# Fitting an antibody Fv to a viral globin-family protein

A glutamate juts from a helix in this target's binding site, and the starting antibody surrounds it with an arginine, a serine and a phenylalanine. The target is a globin family profile domain-containing protein from a viral metagenome, possibly just one domain of it.

Target sequence: MSVLGAFTNQMVAFFEALADTIPEEKSIQMAAEAIRGAKKINPKLILDLFYDHIYKDLHSAIDAKDVNAINVYGRVKIQGQFNEIMPAITIFDTHWPTLSSNTQDAIWKYLKVLCVLCERLKGIENPSHK

Starting Fv: VH: QVQLQQSDAELVKPGASVKISCKASGYDFTGHQMHWVKQKPEQGLEWIGYIFPDTGEIKYNEKFKGKATLTADKSSSTAYMQLNSLTSEDSAVYFCKMSRGGYWGQGTTLTVSS VL: DIVMTQSQKFMSTSLGNRVSVTCKASQNVGKLLAWFQQKPGQSPKTLIYSASYRASGVPDRFTGSGSGTDFTLTINNVQSEDLAEYFCQQKDIDTTTFGGGTKLEIK

Predicted structure:
């Protein structure tokens, strides 16, 4: 399986897991379906959306598990522009306190794997991710 | 309308294997996790694991690793659970369940009897 | 592993009464808890998800409450059709566990 295939499958699996865990949040269900649709047509679009809207500005906050930094970023970004993957950011504002510690840990693991795969695909060296 | 149709009841001897099927209709089978649940009389429900057909991702309850094997056939929209090395402790009703929407199969009764 | 405990295996009540089914988690599960109803000979049916959200078609007399480790399903104005077993379920992304169940009898 290609690195782009692994990244795309991780994004699809992540959004389906979120949609199953927080079924009351319809925006996440819509995002999950949109990501699965993009996988069929243009998987590179999924990578580019993650890089432009999550990785670039949030990889350090993800590494540090810094919920507050993610929430500050999310509030600014939503005021400016919204896209198909932004619902994943809004869980940190709206739902994070209602999640179990096991689910919180799983979300960090999904995001870490996505960041590492994104780095490989974009040719980015990150000393924190040896 | 969503429907999960499971295979018929099984009566098998200890030591055998069985493969229970769950055929889905009325929704996009590949886009949702399919879960499996065991129910013994007087002991309630135990989660076995799930398969996500789109990606092939599988997760197992640790108690069922080696006992259960989950597979899916996307072309027939059918999920399968194989149970190995059967003992009387495996006698139960087994359900498949779609991850979202609250849809359950009708259950498959497995009786392991010498 | 998270253990879900329903300390009451059986409960009896009368029509019209209010009954509460409890569920305790061995660790903090936030609000990631569901309640199921299973009538004899039937598959389980979801009543409550995310601790307090009623599933579609579930009557208002069913309410869920709690967070963290202590959860309650309350059935107001118990009806004859409420004769069932009630299970709690915690749902993490990767795993899920069920409580042992509480059978509700109506005298």
């Amino acid at each position: 399986m290609s690195v782009l295939g692994a990244f795309t499958n991780q994004m699809v699996a992540f959004f389906e897991a979120l949609a199953d865990t927080i079924p009351e949040e319809k925006s996440i269900q819509m995002a999950a379906e949109a990501i699965r649709g993009a996988k069929k047509i243009n998987p590179k679009l999924i990578l580019d959306l993650f890089y432009d809207h999550i990785y670039k500005d949030l990889h350090s906050a993800i590494d540090a598990k810094d919920v507050n930094a993610i929430n500050v970023y999310g509030r600014v970004k939503i005021q400016g522009q919204f896209n198909e993957i932004m619902p994943a950011i809004t869980i940190f504002d709206t739902h994070w306190p209602t999640l179990s510690s096991n689910t919180q840990d799983a979300i960090w693991k999904y995001l870490k794997v996505l960041c590492v795969l994104c780095e490989r695909l974009k040719g980015i060296e990150n000393p924190s991710h040896k | 309308q969503v429907q999960l149709q499971q295979s018929d009841a099984e009566l098998v001897k200890p030591g055998a294997s069985v493969k229970i099927s769950c055929k889905a209709s009325g929704y996009d089978f590949t886009g949702h996790q399919m879960h499996w649940v065991k129910q013994k009389p007087e002991q309630g429900l135990e989660w076995i694991g799930y398969i996500f057909p789109d990606t092939g991702e599988i997760k197992y309850n640790e108690k069922f690793k080696g006992k259960a094997t989950l597979t899916a056939d996307k072309s027939s929209s059918t999920a399968y659970m194989q149970l190995n090395s059967l003992t009387s402790e495996d006698s139960a009703v087994y359900f498949c369940k779609m991850s979202r929407g609250g849809y359950w199969g009708q259950g498959t009764t497995l009786t392991v009897s010498s | 592993d998270i253990v879900m405990t329903q300390s009451q295996k059986f409960m009896s009540t009368s029509l019209g009464n209010r009954v509460s089914v409890t569920c305790k988690a061995s660790q903090n599960v936030g609000k990631l808890l569901a309640w199921f109803q299973q009538k004899p000979g039937q598959s389980p049916k979801t009543l409550i998800y995310s601790a307090s959200y009623r599933a579609s078609g579930v009557p208002d007399r069913f309410t869920g409450s709690g967070s963290g480790t202590d959860f309650t399903l309350t059935i107001n104005n118990v009806q004859s059709e409420d004769l069932a077993e009630y299970f709690c379920q915690q749902k993490d992304i990767d795993t899920t566990t069920f409580g042992g169940g509480t059978k509700l009898e109506i005298k």

All structures and outcomes here are computed, and none has been confirmed by experiment. Residues are numbered sequentially along each chain, without an antibody numbering scheme.

That glutamate is target E16. The heavy chain also reaches target V12, A13, R36 and K39, while the light chain covers the P23–E24 loop and the region around T103. Both chains meet target D20. Each variant is built on the baseline, meaning the best design so far, and compared with it.

## 1. Heavy-chain F52→M

Heavy-chain F52→M is predicted to weaken binding. In CDR-H2, the phenylalanine lies against target V12, A13 and E16, whereas methionine only grazes V12. A broad ring probably covers this helix surface better than a thin, flexible chain. New contacts elsewhere, including a salt bridge from heavy-chain R100 to target E33, do not compensate, and F52 stays.

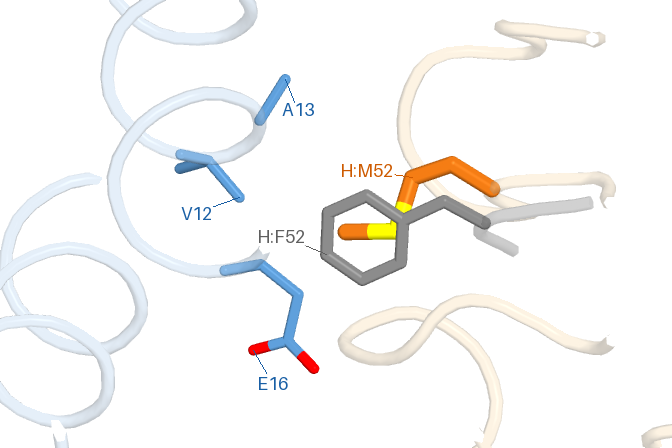
Heavy-chain F52→M, with the old side chain in gray, the new one in orange and target V12, A13 and E16 in blue. Each close-up shows one of several predicted models, with close polar atoms joined by dashes; only those that persist from model to model count as bonds in the text.

## 2. Heavy-chain H32→Y

With heavy-chain H32→Y, the modelled interaction gets stronger. This CDR-H1 histidine only brushes target E16, and tyrosine is just as lightly in touch with E16 and E33. The benefit may be indirect, since backbone hydrogen bonds appear between heavy-chain Q33 and target E16, and between heavy-chain R100 and target D20. The larger ring perhaps helps seat the loops. This variant becomes the baseline.

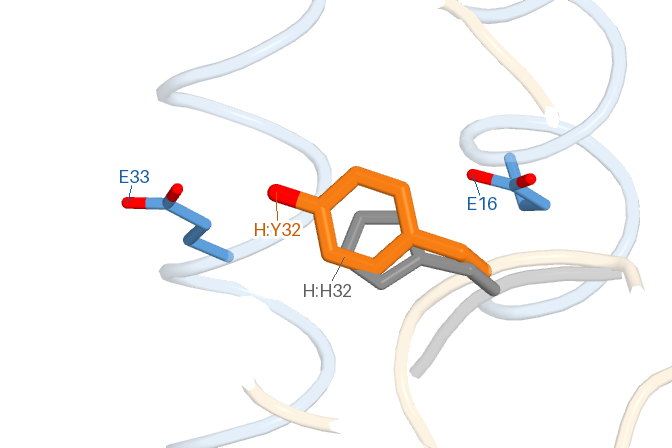
Heavy-chain H32→Y beside target E16 and E33.

## 3. Light-chain I93→F

Light-chain I93→F comes out behind in the prediction. The CDR-L3 isoleucine nestles among target A17, T103 and A106, with a backbone hydrogen bond to T103. Phenylalanine also reaches F14, L18, T21, I107 and Y110, but here lacks that bond. A rigid ring may fit awkwardly between these helices despite touching more of them. I93 is kept.

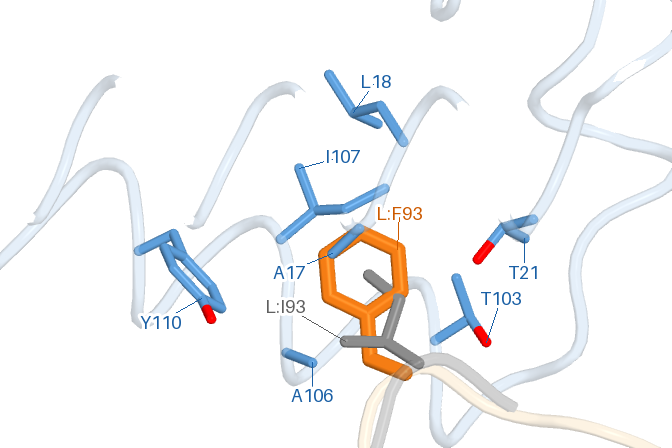
Light-chain I93→F among target A17, L18, T21, T103, A106, I107 and Y110.

## 4. Heavy-chain Q33→R

Heavy-chain Q33→R leaves predicted binding about the same. Arginine preserves the CDR-H1 glutamine's contacts with target E16, adds packing against A17 and forms a salt bridge with D20. Meanwhile, heavy-chain T30 and D54 lose their bonds to target R36. The gains and losses plausibly cancel, and the baseline is unchanged.

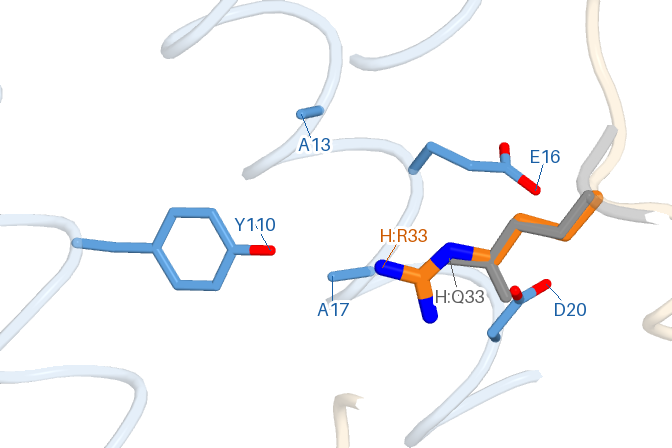
Heavy-chain Q33→R with target A13, E16, A17, D20 and Y110.

## 5. Heavy-chain R100→A, light-chain L32→I and I93→T

Combining heavy-chain R100→A with light-chain L32→I and I93→T is predicted to impair binding severely. The variant has no reliable placement on the target, so only the old contacts offer clues.

In CDR-H3, R100 pairs with target E16 and lies along A19 and D20, which alanine lacks the charge and reach to do. Light-chain L32 and I93 both rest against target T103. Lost charge pairing and altered packing could each contribute, and all three edits are dropped.

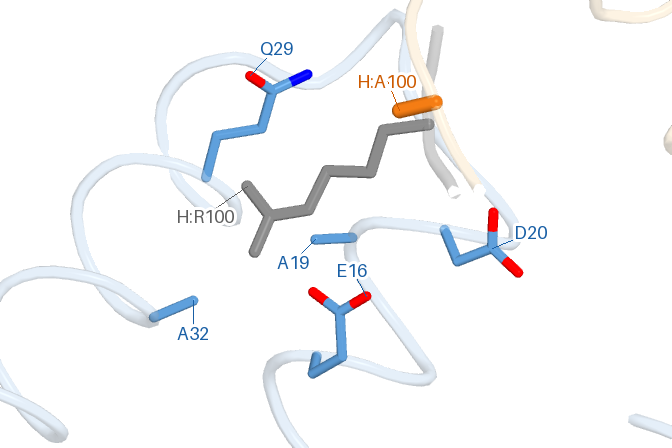
Heavy-chain R100→A, overlaid on the baseline pose, near target E16, A19, D20, Q29 and A32.

## 6. Heavy-chain Y32→F, light-chain L32→F and D92→L

The variant with heavy-chain Y32→F and light-chain L32→F and D92→L ranks far lower. It yields no trustworthy bound arrangement. In the baseline, light-chain D92 hydrogen-bonds to target S100, N102 and T103, a job a leucine side chain cannot do. Phenylalanine might also crowd the space light-chain L32 fills beside target T21, L99 and T103. Neither effect can be separated from the loss of the heavy-chain hydroxyl, and the baseline stands.

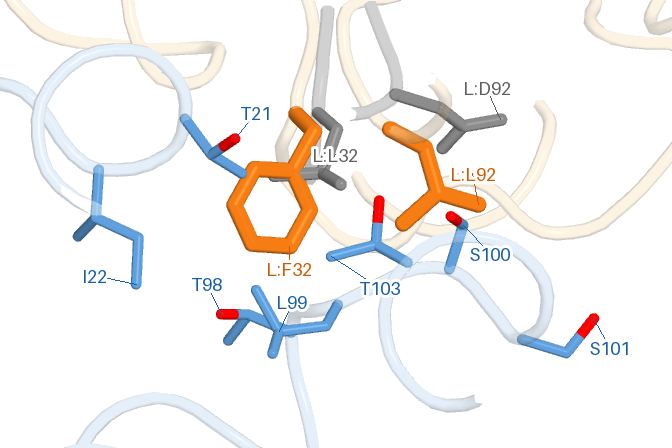
Light-chain L32→F and D92→L, overlaid on the baseline pose, near target T21, L99, S100 and T103.

## 7. Heavy-chain F52→Y, D54→T and S99→R

Together, heavy-chain F52→Y, D54→T and S99→R are predicted to weaken binding greatly. The docking is too uncertain to read new contacts from. Threonine removes the charge that D54 pairs with target R36 and K39, arginine replaces a small serine bonded to target E16, and tyrosine adds a hydroxyl to the ring beside target V12 and A13. Any of these could hurt, and none is kept.

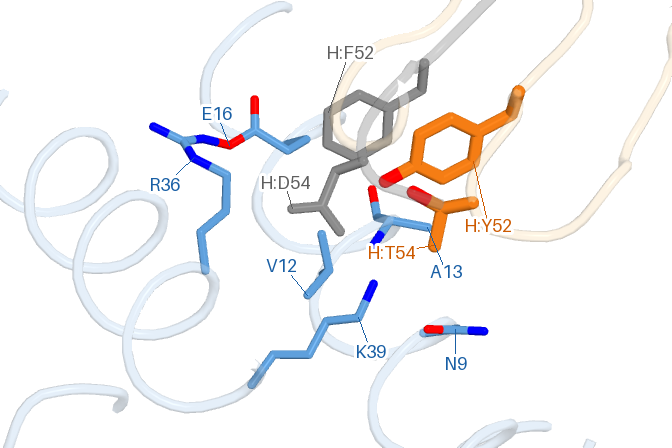
Heavy-chain F52→Y and D54→T with target N9, V12, A13, E16, R36 and K39.

## 8. Heavy-chain F52→Y, light-chain Y49→L and S50→R

The modelled interaction gets much weaker with heavy-chain F52→Y plus light-chain Y49→L and S50→R. Locally the CDR-L2 arginine looks attractive, replacing serine's hydrogen bond to target E24 with a salt bridge and bonding to H95 and T98.

However, light-chain L49 holds target P23 without E24, and heavy-chain Y52 retains only V12. Heavy-chain Q33 also lets go of target E16. These scattered losses may outweigh the new bonds, and the variant is discarded.

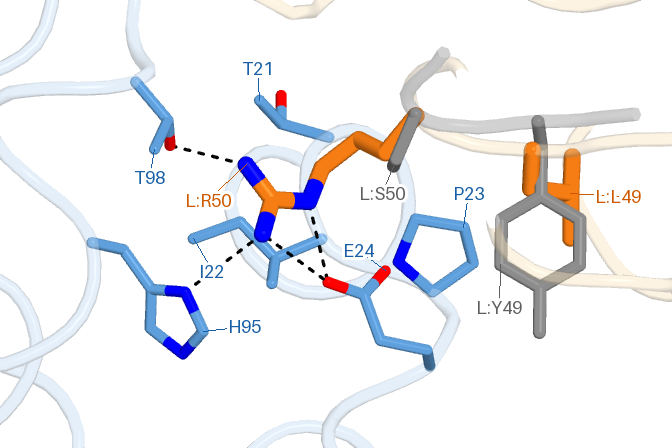
Light-chain S50→R and Y49→L near target I22, P23, E24, H95 and T98.

## 9. Light-chain K31→A, L32→Y and Y49→H

Light-chain K31→A, L32→Y and Y49→H come out far behind in the prediction. Alanine preserves the backbone bond to target T98 but loses lysine's packing there, and histidine still covers P23 and E24. The new CDR-L1 tyrosine leaves target T21 and T103 and hydrogen-bonds to H95 and T98.

Across the interface, heavy-chain D28 and T30 lose their bonds to target R36. The bulkier tyrosine may shift the whole Fv, though its effect is not isolated. The baseline holds.

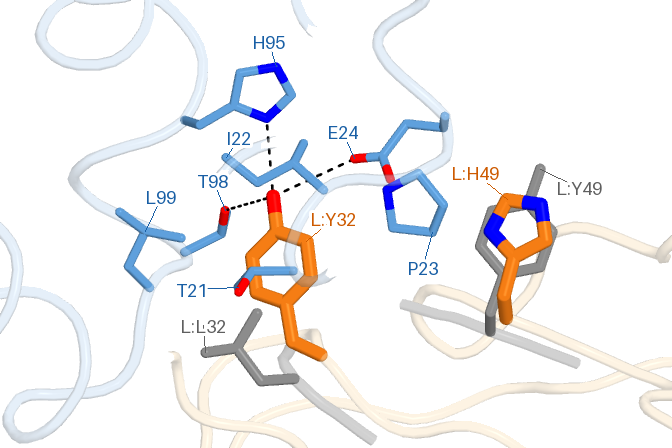
Light-chain L32→Y and Y49→H with target T21, P23, E24, H95, T98 and L99.

## 10. Light-chain K91→S

On its own, light-chain K91→S is predicted to impair binding sharply. The CDR-L3 lysine lies against target D20, forming a salt bridge with its side chain and a hydrogen bond to its backbone. With the short, neutral serine, no dependable complex emerges. A likely reason is that D20 loses its positive partner with nothing to take over. K91 remains in the baseline.

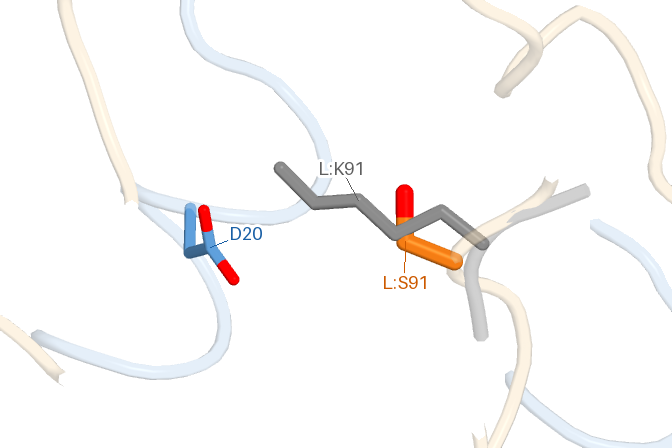
Light-chain K91→S, overlaid on the baseline pose, beside target D20.

## 11. Light-chain I93→M

Light-chain I93→M ranks about level with the baseline. Methionine retains isoleucine's contacts, including the backbone bond to target T103, and extends to L18, I107 and Y110. Its flexibility may let it fit where phenylalanine struggles, but the added contact brings no predicted benefit. The edit is not carried forward.

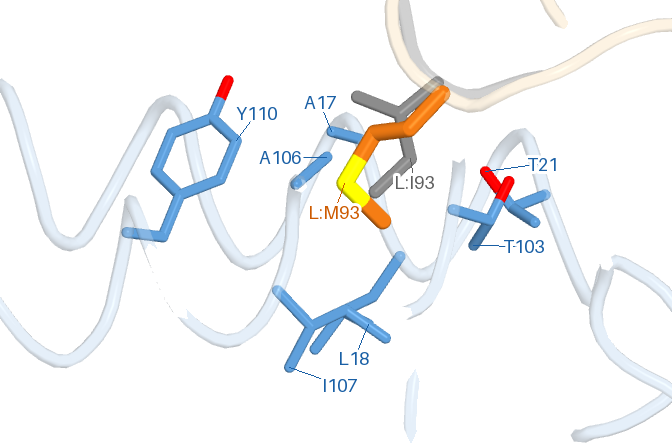
Light-chain I93→M among target A17, L18, T103, A106, I107 and Y110.

## 12. Heavy-chain D54→I and R100→L, light-chain N28→D

Heavy-chain D54→I and R100→L, with light-chain N28→D, make the modelled interaction far weaker. Isoleucine touches target V12 and K39 but gives up the salt bridges to R36 and K39. Leucine keeps only target A19, losing E16 and D20. Light-chain position 28 skims target S100 either way. Trading charge pairs for nonpolar contact is the likeliest cost, and the edits are dropped.

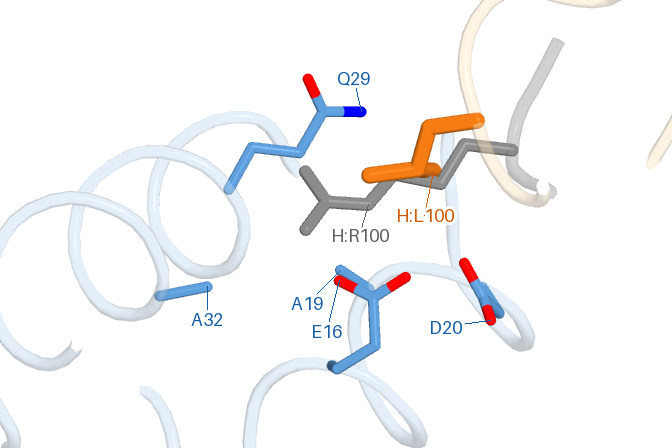
Heavy-chain R100→L near target E16, A19, D20, Q29 and A32.

## 13. Heavy-chain Q33→R, light-chain K31→G and K91→T

Heavy-chain Q33→R with light-chain K31→G and K91→T is predicted to strengthen binding. Threonine gives up lysine's hold on target D20 and only grazes T21. This time, though, heavy-chain R33 forms a salt bridge with D20, and heavy-chain H35 adds a hydrogen bond to it. R33 also keeps the backbone bond to target E16 and bonds to Y110, while light-chain G31 preserves the backbone link to target T98.

D20 appears to change partners. That would explain why adding the arginine alone changes little and removing the lysine alone is costly, although no single edit can take the credit. All three enter the baseline, despite some lost bonds to target R36.

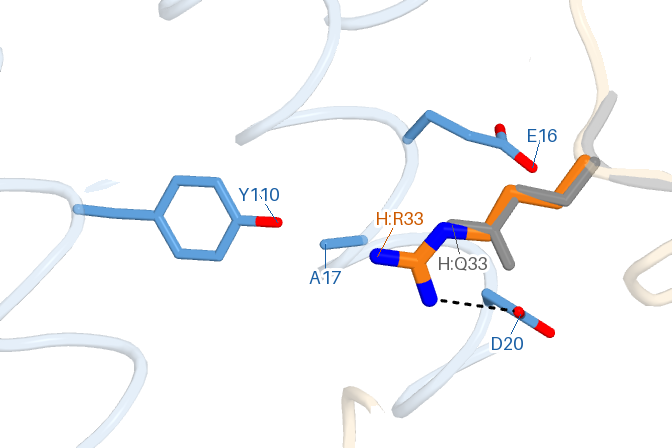
Heavy-chain Q33→R with target E16, A17, D20 and Y110.

## 14. Heavy-chain T55→V, light-chain Y53→H and I93→F

With heavy-chain T55→V and light-chain Y53→H and I93→F, the design ranks lower. Valine still meets target N9 and V12, and histidine still meets E24. Phenylalanine again reaches further between the helices, now keeping the backbone bond to target T103, while heavy-chain R33 and H35 lose contacts with target D20. The ring's bulk is the main suspect, given variant 3, but the other edits may contribute. None is adopted.

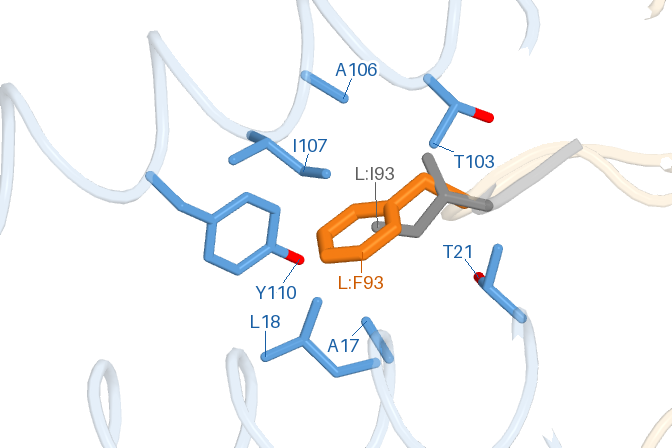
Light-chain I93→F with target A17, L18, T21, T103, A106, I107 and Y110.

## 15. Heavy-chain F52→Y, light-chain N28→Y and Y49→F

The prediction puts heavy-chain F52→Y with light-chain N28→Y and Y49→F far behind. Light-chain Y28 gains a hydrogen bond to the backbone of target P97, and light-chain F49 still covers P23 and E24. Heavy-chain Y52 loses target A13, while heavy-chain R33 loses its backbone bond to E16 and its packing against D20. The hydroxyl at position 52 may disturb a snug fit, though the contacts do not fully explain so large a drop. The baseline stays.

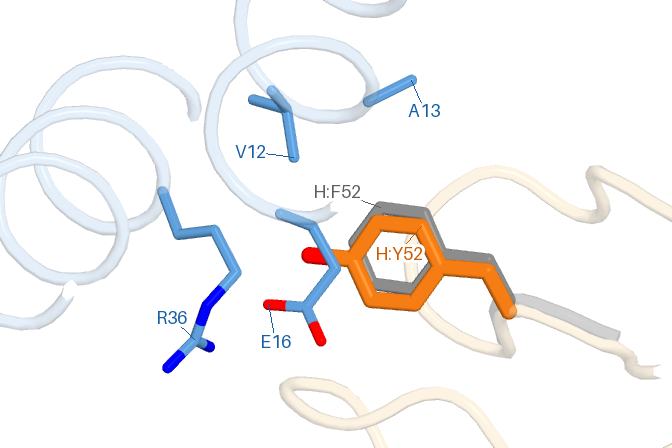
Heavy-chain F52→Y beside target V12, A13, E16 and R36.

## 16. Light-chain Y53→K

Light-chain Y53→K makes little difference to the modelled interaction. Like the CDR-L2 tyrosine, lysine rests against target E24, forming no salt bridge despite its charge. Heavy-chain T30 and D54 regain their bonds to target R36 without a clear payoff. The position seems tolerant, and Y53 is retained.

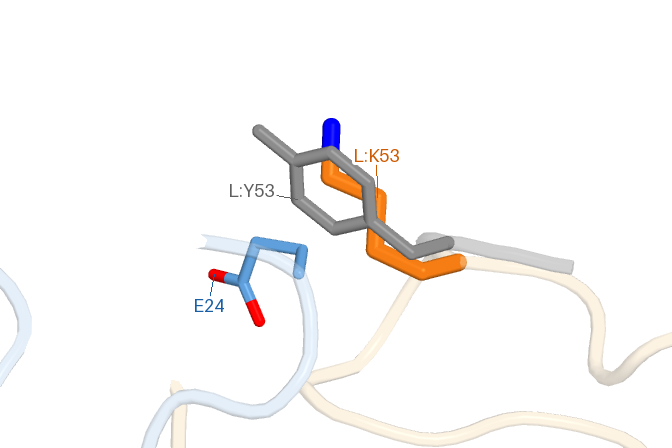
Light-chain Y53→K beside target E24.

## What this target wants from a binder

The best design is variant 13, which ranks higher than the start and has a confidently predicted interface. It carries heavy-chain H32→Y and Q33→R and light-chain K31→G and K91→T.

Final Fv: VH: QVQLQQSDAELVKPGASVKISCKASGYDFTGYRMHWVKQKPEQGLEWIGYIFPDTGEIKYNEKFKGKATLTADKSSSTAYMQLNSLTSEDSAVYFCKMSRGGYWGQGTTLTVSS VL: DIVMTQSQKFMSTSLGNRVSVTCKASQNVGGLLAWFQQKPGQSPKTLIYSASYRASGVPDRFTGSGSGTDFTLTINNVQSEDLAEYFCQQTDIDTTTFGGGTKLEIK

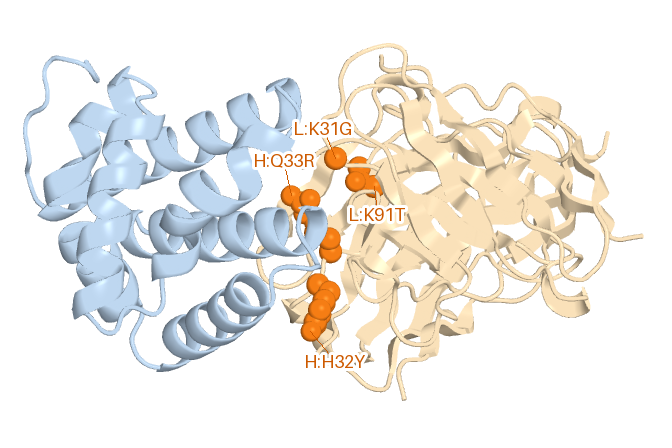
The whole final complex, with the target in pale blue, the binder in pale orange and side chains that differ from the start as orange spheres.

The predictions favor positive partners for target E16 and D20. Heavy-chain R100 serves E16, while D20 can pair with light-chain K91 or, as in the best design, heavy-chain R33. Nearby, they favor tyrosine at heavy-chain 32 and phenylalanine at heavy-chain 52, the latter covering target V12 and A13. Light-chain 93 suits a nonaromatic hydrophobic residue, either isoleucine or methionine.

Evidence from combined edits is less direct, but supports keeping heavy-chain D54 against target K39, light-chain D92 against target S100, N102 and T103, and leucine at light-chain 32. Light-chain 31 bonds to target T98 through its backbone and appears to need no large side chain.

The predictions argue against leaving either central acid unpaired or putting phenylalanine at light-chain 93. They also disfavor methionine at heavy-chain 52 and probably tyrosine, which appears only alongside other edits. Extra contacts alone are a poor guide here, so check what each edit costs across the rest of the interface.